# Minibinder mutations against UPF0301 protein DBW70_01350

The target is the bacterial UPF0301 protein DBW70_01350.

Target sequence: MLNENYKGKLLISSPEIVGDLFDKSIILICEHDANGTMGFIVNKPLTDVSLGTIWANLGYGQKTLHLANEDVFIGGPLASNAMFVIHSSEYFIDKKTIKVCEEISVTGSKEITDDIQKGEGPKKVLFLLGYSGWAPGQLEDEIMRDSWFVSEKIENLVFGVDYQSKWSDALFMIGIDPAKLSSYAGSS

Starting binder: GDITYLFVFRDENGELKVLTVEVEDSDSAFDEAIEIVRADPDARAARDELERSVYDALELYFRYFRKQ

Here is the predicted structure of the unmutated complex.
Amino acid sequence: MLNENYKGKLLISSPEIVGDLFDKSIILICEHDANGTMGFIVNKPLTDVSLGTIWANLGYGQKTLHLANEDVFIGGPLASNAMFVIHSSEYFIDKKTIKVCEEISVTGSKEITDDIQKGEGPKKVLFLLGYSGWAPGQLEDEIMRDSWFVSEKIENLVFGVDYQSKWSDALFMIGIDPAKLSSYAGSS
Amino acid sequence: GDITYLFVFRDENGELKVLTVEVEDSDSAFDEAIEIVRADPDARAARDELERSVYDALELYFRYFRKQ
């Protein structure tokens, strides 16, 4: 049976997932072990939350105004008010940053936002609220039931700015034409 | 030392608020921070807008993601 570690891989939702937050979603898996799985949806922006408003609430000055229009993403339904930052791995805070893979890490402490505000932050960032989680064995069962496709490659699907095409781009990346999966009329 | 988390929510008037929560840096720090947020008057006042799905999702986290 599969004993694969999914850490650092992408989950791509199957068209059979409909009508909820995970519909047409891509998830970066950030932890995968005997206690379960944790990850973030990376293609679902909040439409009425901007980084600029969050920065203003934190009392940050105008030095980071260039980030004011950055999207904040829905990482998942768990701890949906908590802020996390997916970022490039050259930035790291000992004991506070989870290294996901060589290029990508995750930090959930305010220190990263302070560093970003000071111009000392990571080169690439994705701001998220909440995360996604699976019980032990749950992700493996869902993959075996074809609820998720898995990609070993990430490319620009995490930090890329065109979030609307990420799901279909991910399917094409693993050799799946989304039009052929979506035989039901009216999907997309 | 201490660790500080950020929580973002809309209050009862629909205004976006940010709550910073500082706790001792430990394996339970994030869980402690969540409990502080749950007790915060502004976050409690916005509970109906965060609805059952948020609380159900948090319950699943505590049930399934208690690895530390």
């Amino acid at each position: 049976m599969l004993n694969e570690n999914y850490k650092g891989k992408l989950l791509i939702s199957s068209p059979e997932i409909v009508g909820d937050l995970f519909d047409k979603s891509i998830i970066l898996i950030c932890e995968h072990d005997a206690n379960g799985t944790m990850g973030f949806i990376v293609n679902k922006p909040l439409t009425d939350v901007s980084l600029g408003t969050i920065w203003a609430n934190l009392g940050y000055g105008q030095k980071t105004l260039h980030l004011a229009n950055e999207d904040v993403f829905i990482g998942g339904p768990l701890a949906s008010n908590a802020m996390f930052v997916i970022h490039s791995s050259e930035y790291f805070i000992d004991k506070k940053t989870i290294k996901v893979c060589e290029e990508i890490s995750v930090t959930g402490s305010k220190e990263i936002t302070d560093d970003i505000q000071k111009g000392e932050g990571p080169k690439k960032v994705l701001f998220l609220l909440g995360y996604s989680g699976w019980a032990p064995g749950q992700l493996e069962d869902e993959i075996m039931r074809d609820s998720w496709f898995v990609s070993e490659k990430i490319e620009n699907l995490v930090f890329g700015v065109d979030y609307q095409s990420k799901w279909s781009d991910a399917l094409f990346m693993i050799g799946i034409d989304p039009a052929k999966l979506s035989s039901y009329a009216g999907s997309s | 030392g201490d660790i500080t988390y950020l929580f973002v929510f809309r209050d009862e008037n629909g205004e976006l608020k940010v709550l910073t929560v500082e706790v001792e840096d430990s394996d339970s720090a994030f869980d402690e921070a969540i409990e502080i947020v749950r007790a915060d008057p502004d976050a409690r006042a916005a509970r109906d807008e965060l609805e059952r799905s948020v609380y159900d999702a948090l319950e699943l986290y505590f049930r399934y993601f208690r690895k530390q």

All structures, and all judgements of whether a mutation strengthens, weakens or preserves binding, are computed rather than measured.

## The binder's strands and second helix

Step 1 combines Phe7→Ser, Ala57→Leu and Leu58→Arg in the binder. First-strand Phe7 rests against target Asn81 and Ala82, while the two helix residues make no lasting contact. With these mutations, the binder is expected to bind far less tightly. No reliable pose emerges; losing two hydrophobic side chains may unsettle the fold.

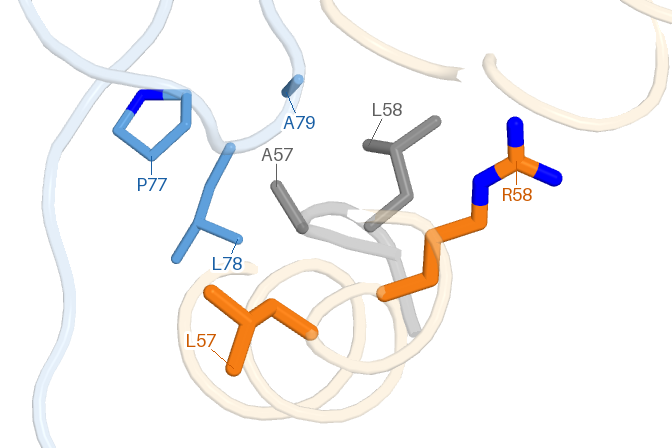
Ala57→Leu and Leu58→Arg overlaid on the earlier pose near target Pro77, Leu78 and Ala79, with old side chains gray, new ones orange and target residues blue. These views use one predicted model apiece and draw its polar contacts as dashes; some don't hold up in repeat predictions, and the text doesn't count them.

Step 2 introduces Val8→Trp, Arg10→His and Lys17→Phe. Val8 contacts target Ile54 and Leu129 and pairs backbones with Asn81, Arg10 forms a salt bridge with target Asp48, and Lys17 grazes target Asn57. Bearing these substitutions, the binder is predicted to bind much less strongly. Its placement is uncertain: tryptophan may be too bulky, and histidine is probably a poor salt-bridge partner.

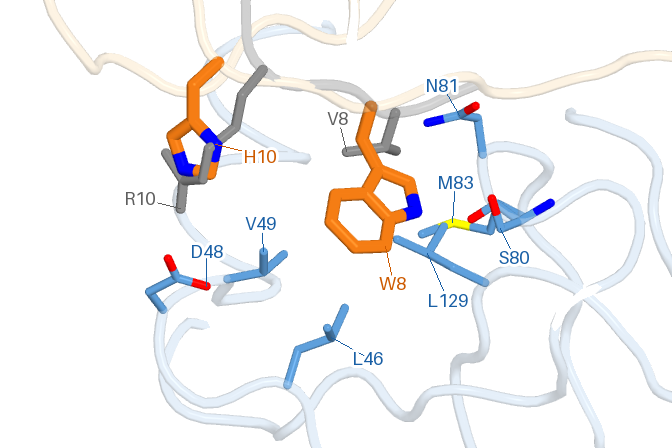
Val8→Trp and Arg10→His overlaid on the earlier pose near target Asp48, Asn81 and Leu129.

Step 3 makes Asp2→Arg, Leu16→Lys and Phe65→Asn. Asp2 brushes target Lys96, second-strand Leu16 lies against target Val49, Thr53 and Ile54, and Phe65 has no stable target contact. All told, the variant is predicted to bind far more weakly. No dependable complex results, perhaps because lysine brings charge to a largely nonpolar patch, though no mutation is isolated.

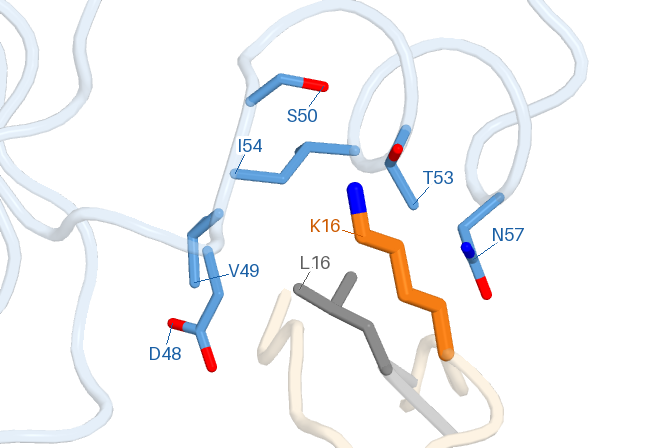
Leu16→Lys overlaid on the earlier pose near target Val49, Thr53 and Ile54.

## The N terminus and the flanks of the interface

Step 4 tests Gly1→Arg, at a terminus with no persistent target contact. Computed binding comes out about equal to the running best, still the starting binder. The pose shifts, but arginine also finds no steady partner.

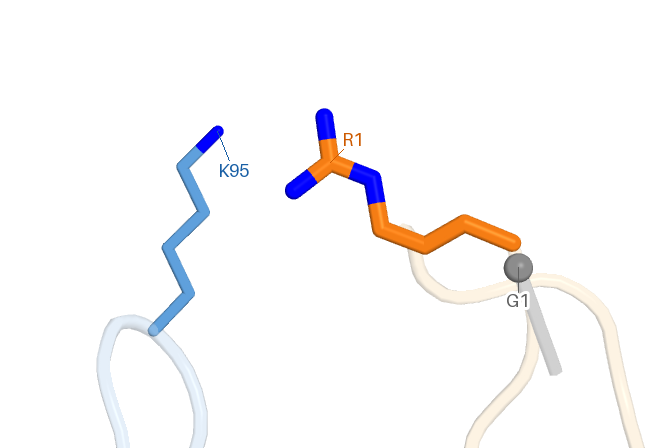
Gly1→Arg near target Lys95.

Step 5 combines Thr20→Glu, Asp56→Glu and Lys67→Arg. Second-strand Thr20 touches target Lys110, while the two helix residues lack steady contacts. Carrying these mutations, the binder is expected to attach more firmly, and it becomes the running best. The pose moves, and Glu20 reaches target Leu58 as well as Lys110. Its length and negative charge may suit that site, but the gain belongs to the three mutations jointly.

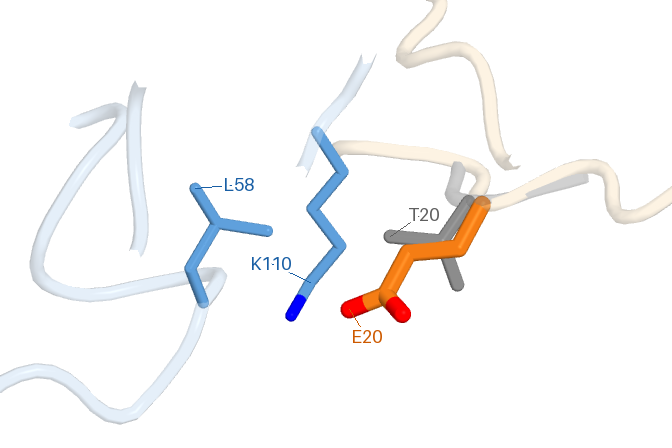
Thr20→Glu with target Leu58 and Lys110.

Step 6 tries Glu59→Asp, at a second-helix position without a regular target partner. The binder is expected to bind about as tightly, and the mutation is not kept. Aspartate retains the charge and likewise stays out of contact.

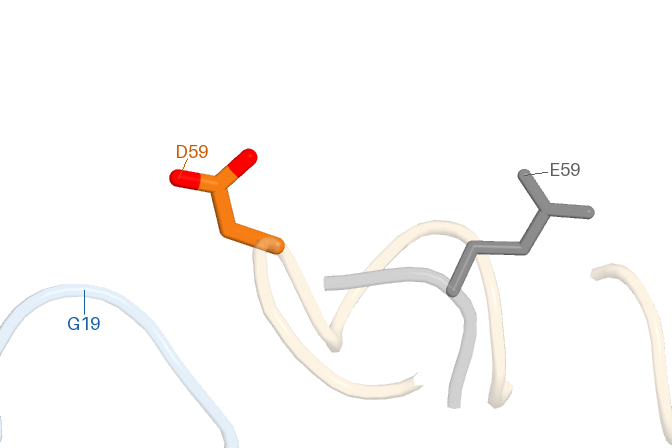
Glu59→Asp near target Gly19, with the old binder overlaid on the new pose.

Step 7 introduces Phe9→Leu, Glu20→Asp and Phe65→Asp. Phe9 skims target Asn81, Glu20 meets target Leu58 and Lys110, and Phe65 now lies against target Glu142. Bearing these substitutions, the binder is predicted to bind much less strongly. No pose is trustworthy. As in step 3, Phe65 becomes polar, suggesting that its ring matters, although other mutations accompany it both times.

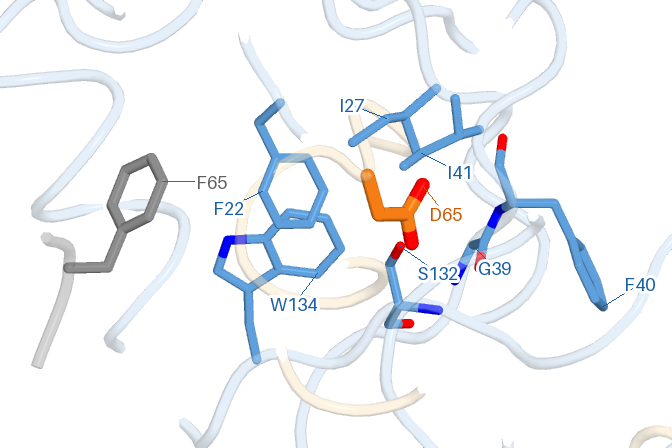
Phe65→Asp overlaid on the earlier pose near target Phe22, Phe40 and Trp134.

## The first strand and the C-terminal helix

Step 8 makes Tyr5→Phe, removing the hydroxyl from a first-strand residue that contacts target Gly108. All told, the variant is predicted to bind far more strongly and becomes the running best. Phe5 itself only grazes Gly108, but the binder repositions. First-helix Phe30 leaves target Ala79, Ala82 and Phe84, while second-helix Glu49 hydrogen-bonds to target Asn81, and Ser53 engages target Ala79 and the Ser80 backbone. The benefit is probably indirect, with the less polar ring favoring this arrangement.

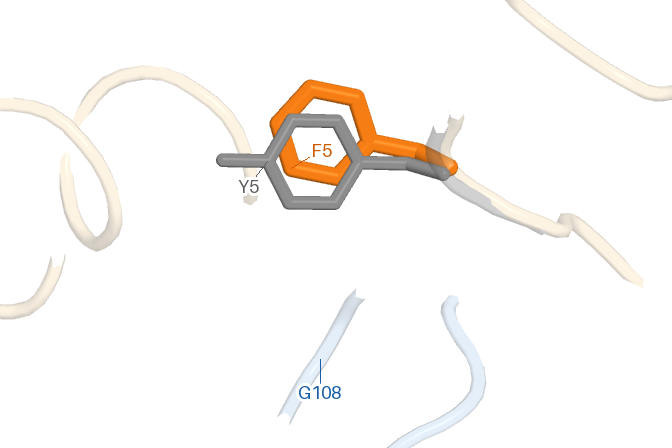
Tyr5→Phe beside target Gly108.

Step 9 tests Ala57→Leu alone, where alanine now lightly touches target Ala79 and Ala82. Modelled binding comes out about equal to the running best, which stands. Leucine settles against target Ala82 and Phe84, so there appears to be room for it in this pose, without evident benefit.

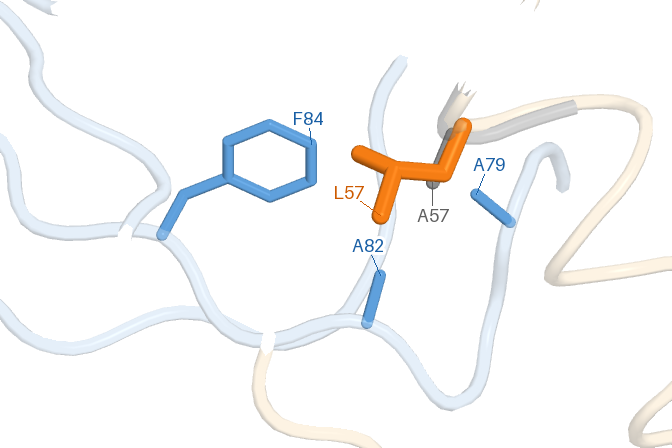
Ala57→Leu with target Ala79, Ala82 and Phe84.

Step 10 tries Gln68→Arg at the C terminus, which leans on target Thr97 and Ile98. Carrying it, the binder should attach with similar firmness, and Gln68 stays. Arginine forms a salt bridge with target Glu31 but approaches the positive target Lys7, and the two effects may cancel.

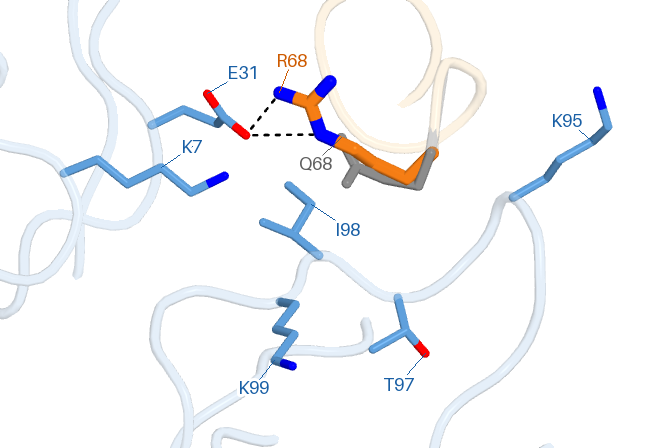
Gln68→Arg with target Lys7, Glu31, Thr97 and Ile98.

Step 11 makes Leu50→Gln, where the second helix presses on target Asn81. The binder is expected to bind about as tightly, so Leu50 remains. Glutamine hydrogen-bonds to Asn81, but binder Val8 loses one bond to that residue, possibly an even trade.

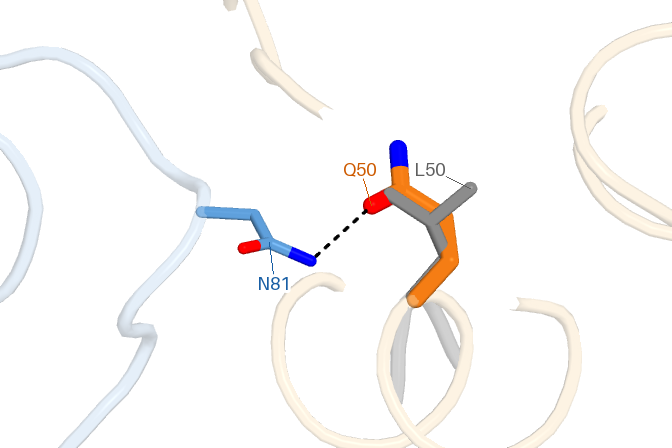
Leu50→Gln beside target Asn81.

Step 12 combines Thr4→Ser, Leu6→Arg and Glu49→Leu. Thr4 pairs backbones with target Lys110, Leu6 contacts target Leu58, Met83, Lys110 and Thr113, and Glu49 hydrogen-bonds to target Asn81. Bearing these substitutions, the binder has roughly unchanged predicted strength, and none is kept. Ser4 bonds to target Glu111, and Leu49 merely touches Asn81. Arg6 keeps most of leucine's packing, hydrogen-bonds to target Tyr60 and Thr113, and forms a salt bridge with Asp114, which probably accommodates its charge.

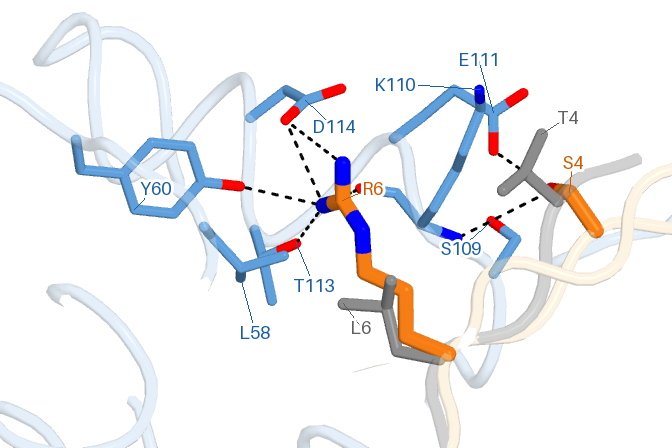
Leu6→Arg and Thr4→Ser with target Leu58, Tyr60, Lys110, Glu111 and Asp114.

Step 13 tests Ile3→Thr, where the first strand meets target Lys96 and Ser109. All told, the variant is predicted to bind much the same, and it is set aside. Threonine retains only the Lys96 contact, suggesting that Ser109 contributes little here.

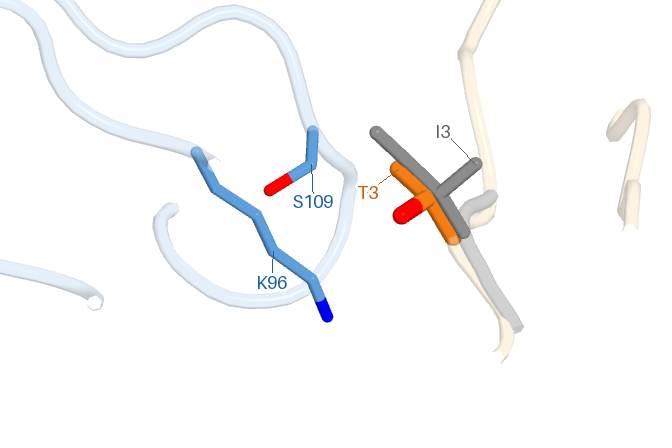
Ile3→Thr with target Lys96 and Ser109.

Step 14 makes Phe7→Leu, at the contact with target Asn81 and Ala82. Computed binding comes out about level with the running best, which is retained. Leucine covers both residues, so an aromatic ring seems unnecessary.

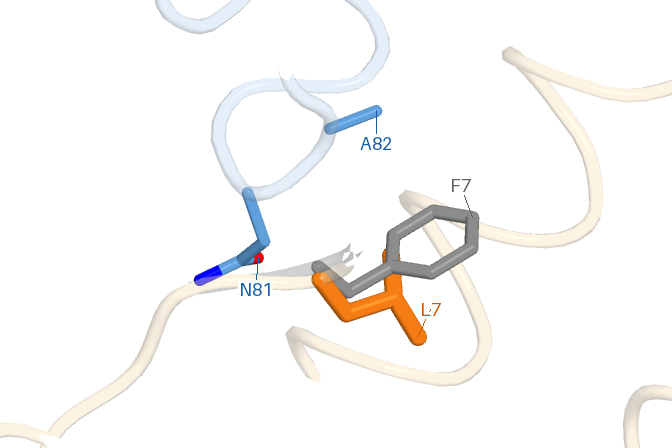
Phe7→Leu with target Asn81 and Ala82.

Step 15 introduces Thr4→Ser, Ser28→Ala and Arg63→Lys. Thr4 packs and pairs with target Lys110, first-helix Ser28 has no steady contact, and Arg63 touches target Asn35. Carrying these mutations, the binder is expected to attach about as firmly, and they are not adopted. Ser4 keeps the backbone bond but not the packing, Ala28 stays clear, and Lys63 adds a bond to the Asn35 backbone. These small exchanges appear to balance.

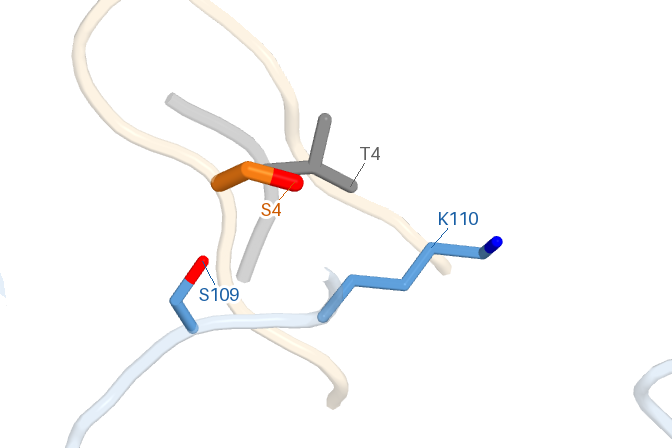
Thr4→Ser beside target Ser109 and Lys110.

## The complex as a whole

The best design, from step 8, carries Tyr5→Phe, Thr20→Glu, Asp56→Glu and Lys67→Arg. It has a confidently modelled interface and is predicted to bind far more strongly than the starting binder.

Final binder: GDITFLFVFRDENGELKVLEVEVEDSDSAFDEAIEIVRADPDARAARDELERSVYEALELYFRYFRRQ

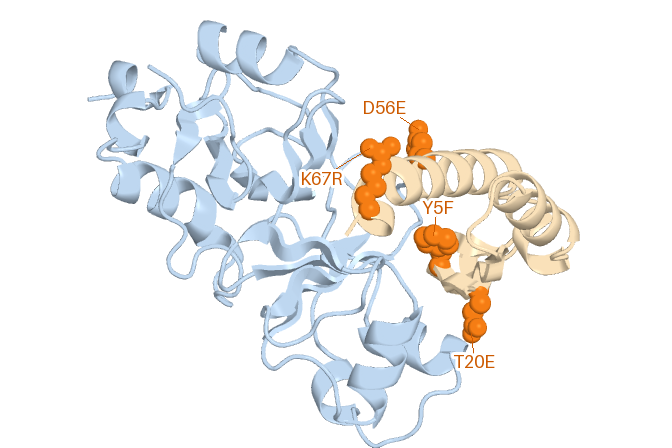
The final complex, with the target pale blue, the binder pale orange and the mutated side chains as orange spheres.

The predictions favor a first strand whose backbone pairs with target Lys110, Met83 and Asn81 through binder positions 4, 6 and 8. Nonpolar Val8, Leu16 and Val18 cover the patch around target Val49, Ile54 and Leu58, flanked by Arg10 at target Asp48 and Glu20 at target Lys110. Position 5 prefers phenylalanine to tyrosine, position 6 can take leucine or arginine, and position 7 takes phenylalanine or leucine.

On the second helix, the favored design sets polar Ser53 and Glu56 against the target's Leu78–Asn81 loop. Hydrophobic Leu60, Tyr64 and Phe65 gather around target Met38, with Leu60 and Phe65 also reaching Phe84.

Changes best avoided, though each was tested only in combination, include bulk at position 8, loss of Arg10, charge at 16 and polar residues at 7 or 65. Extra peripheral hydrogen bonds and salt bridges bring no clear predicted gain.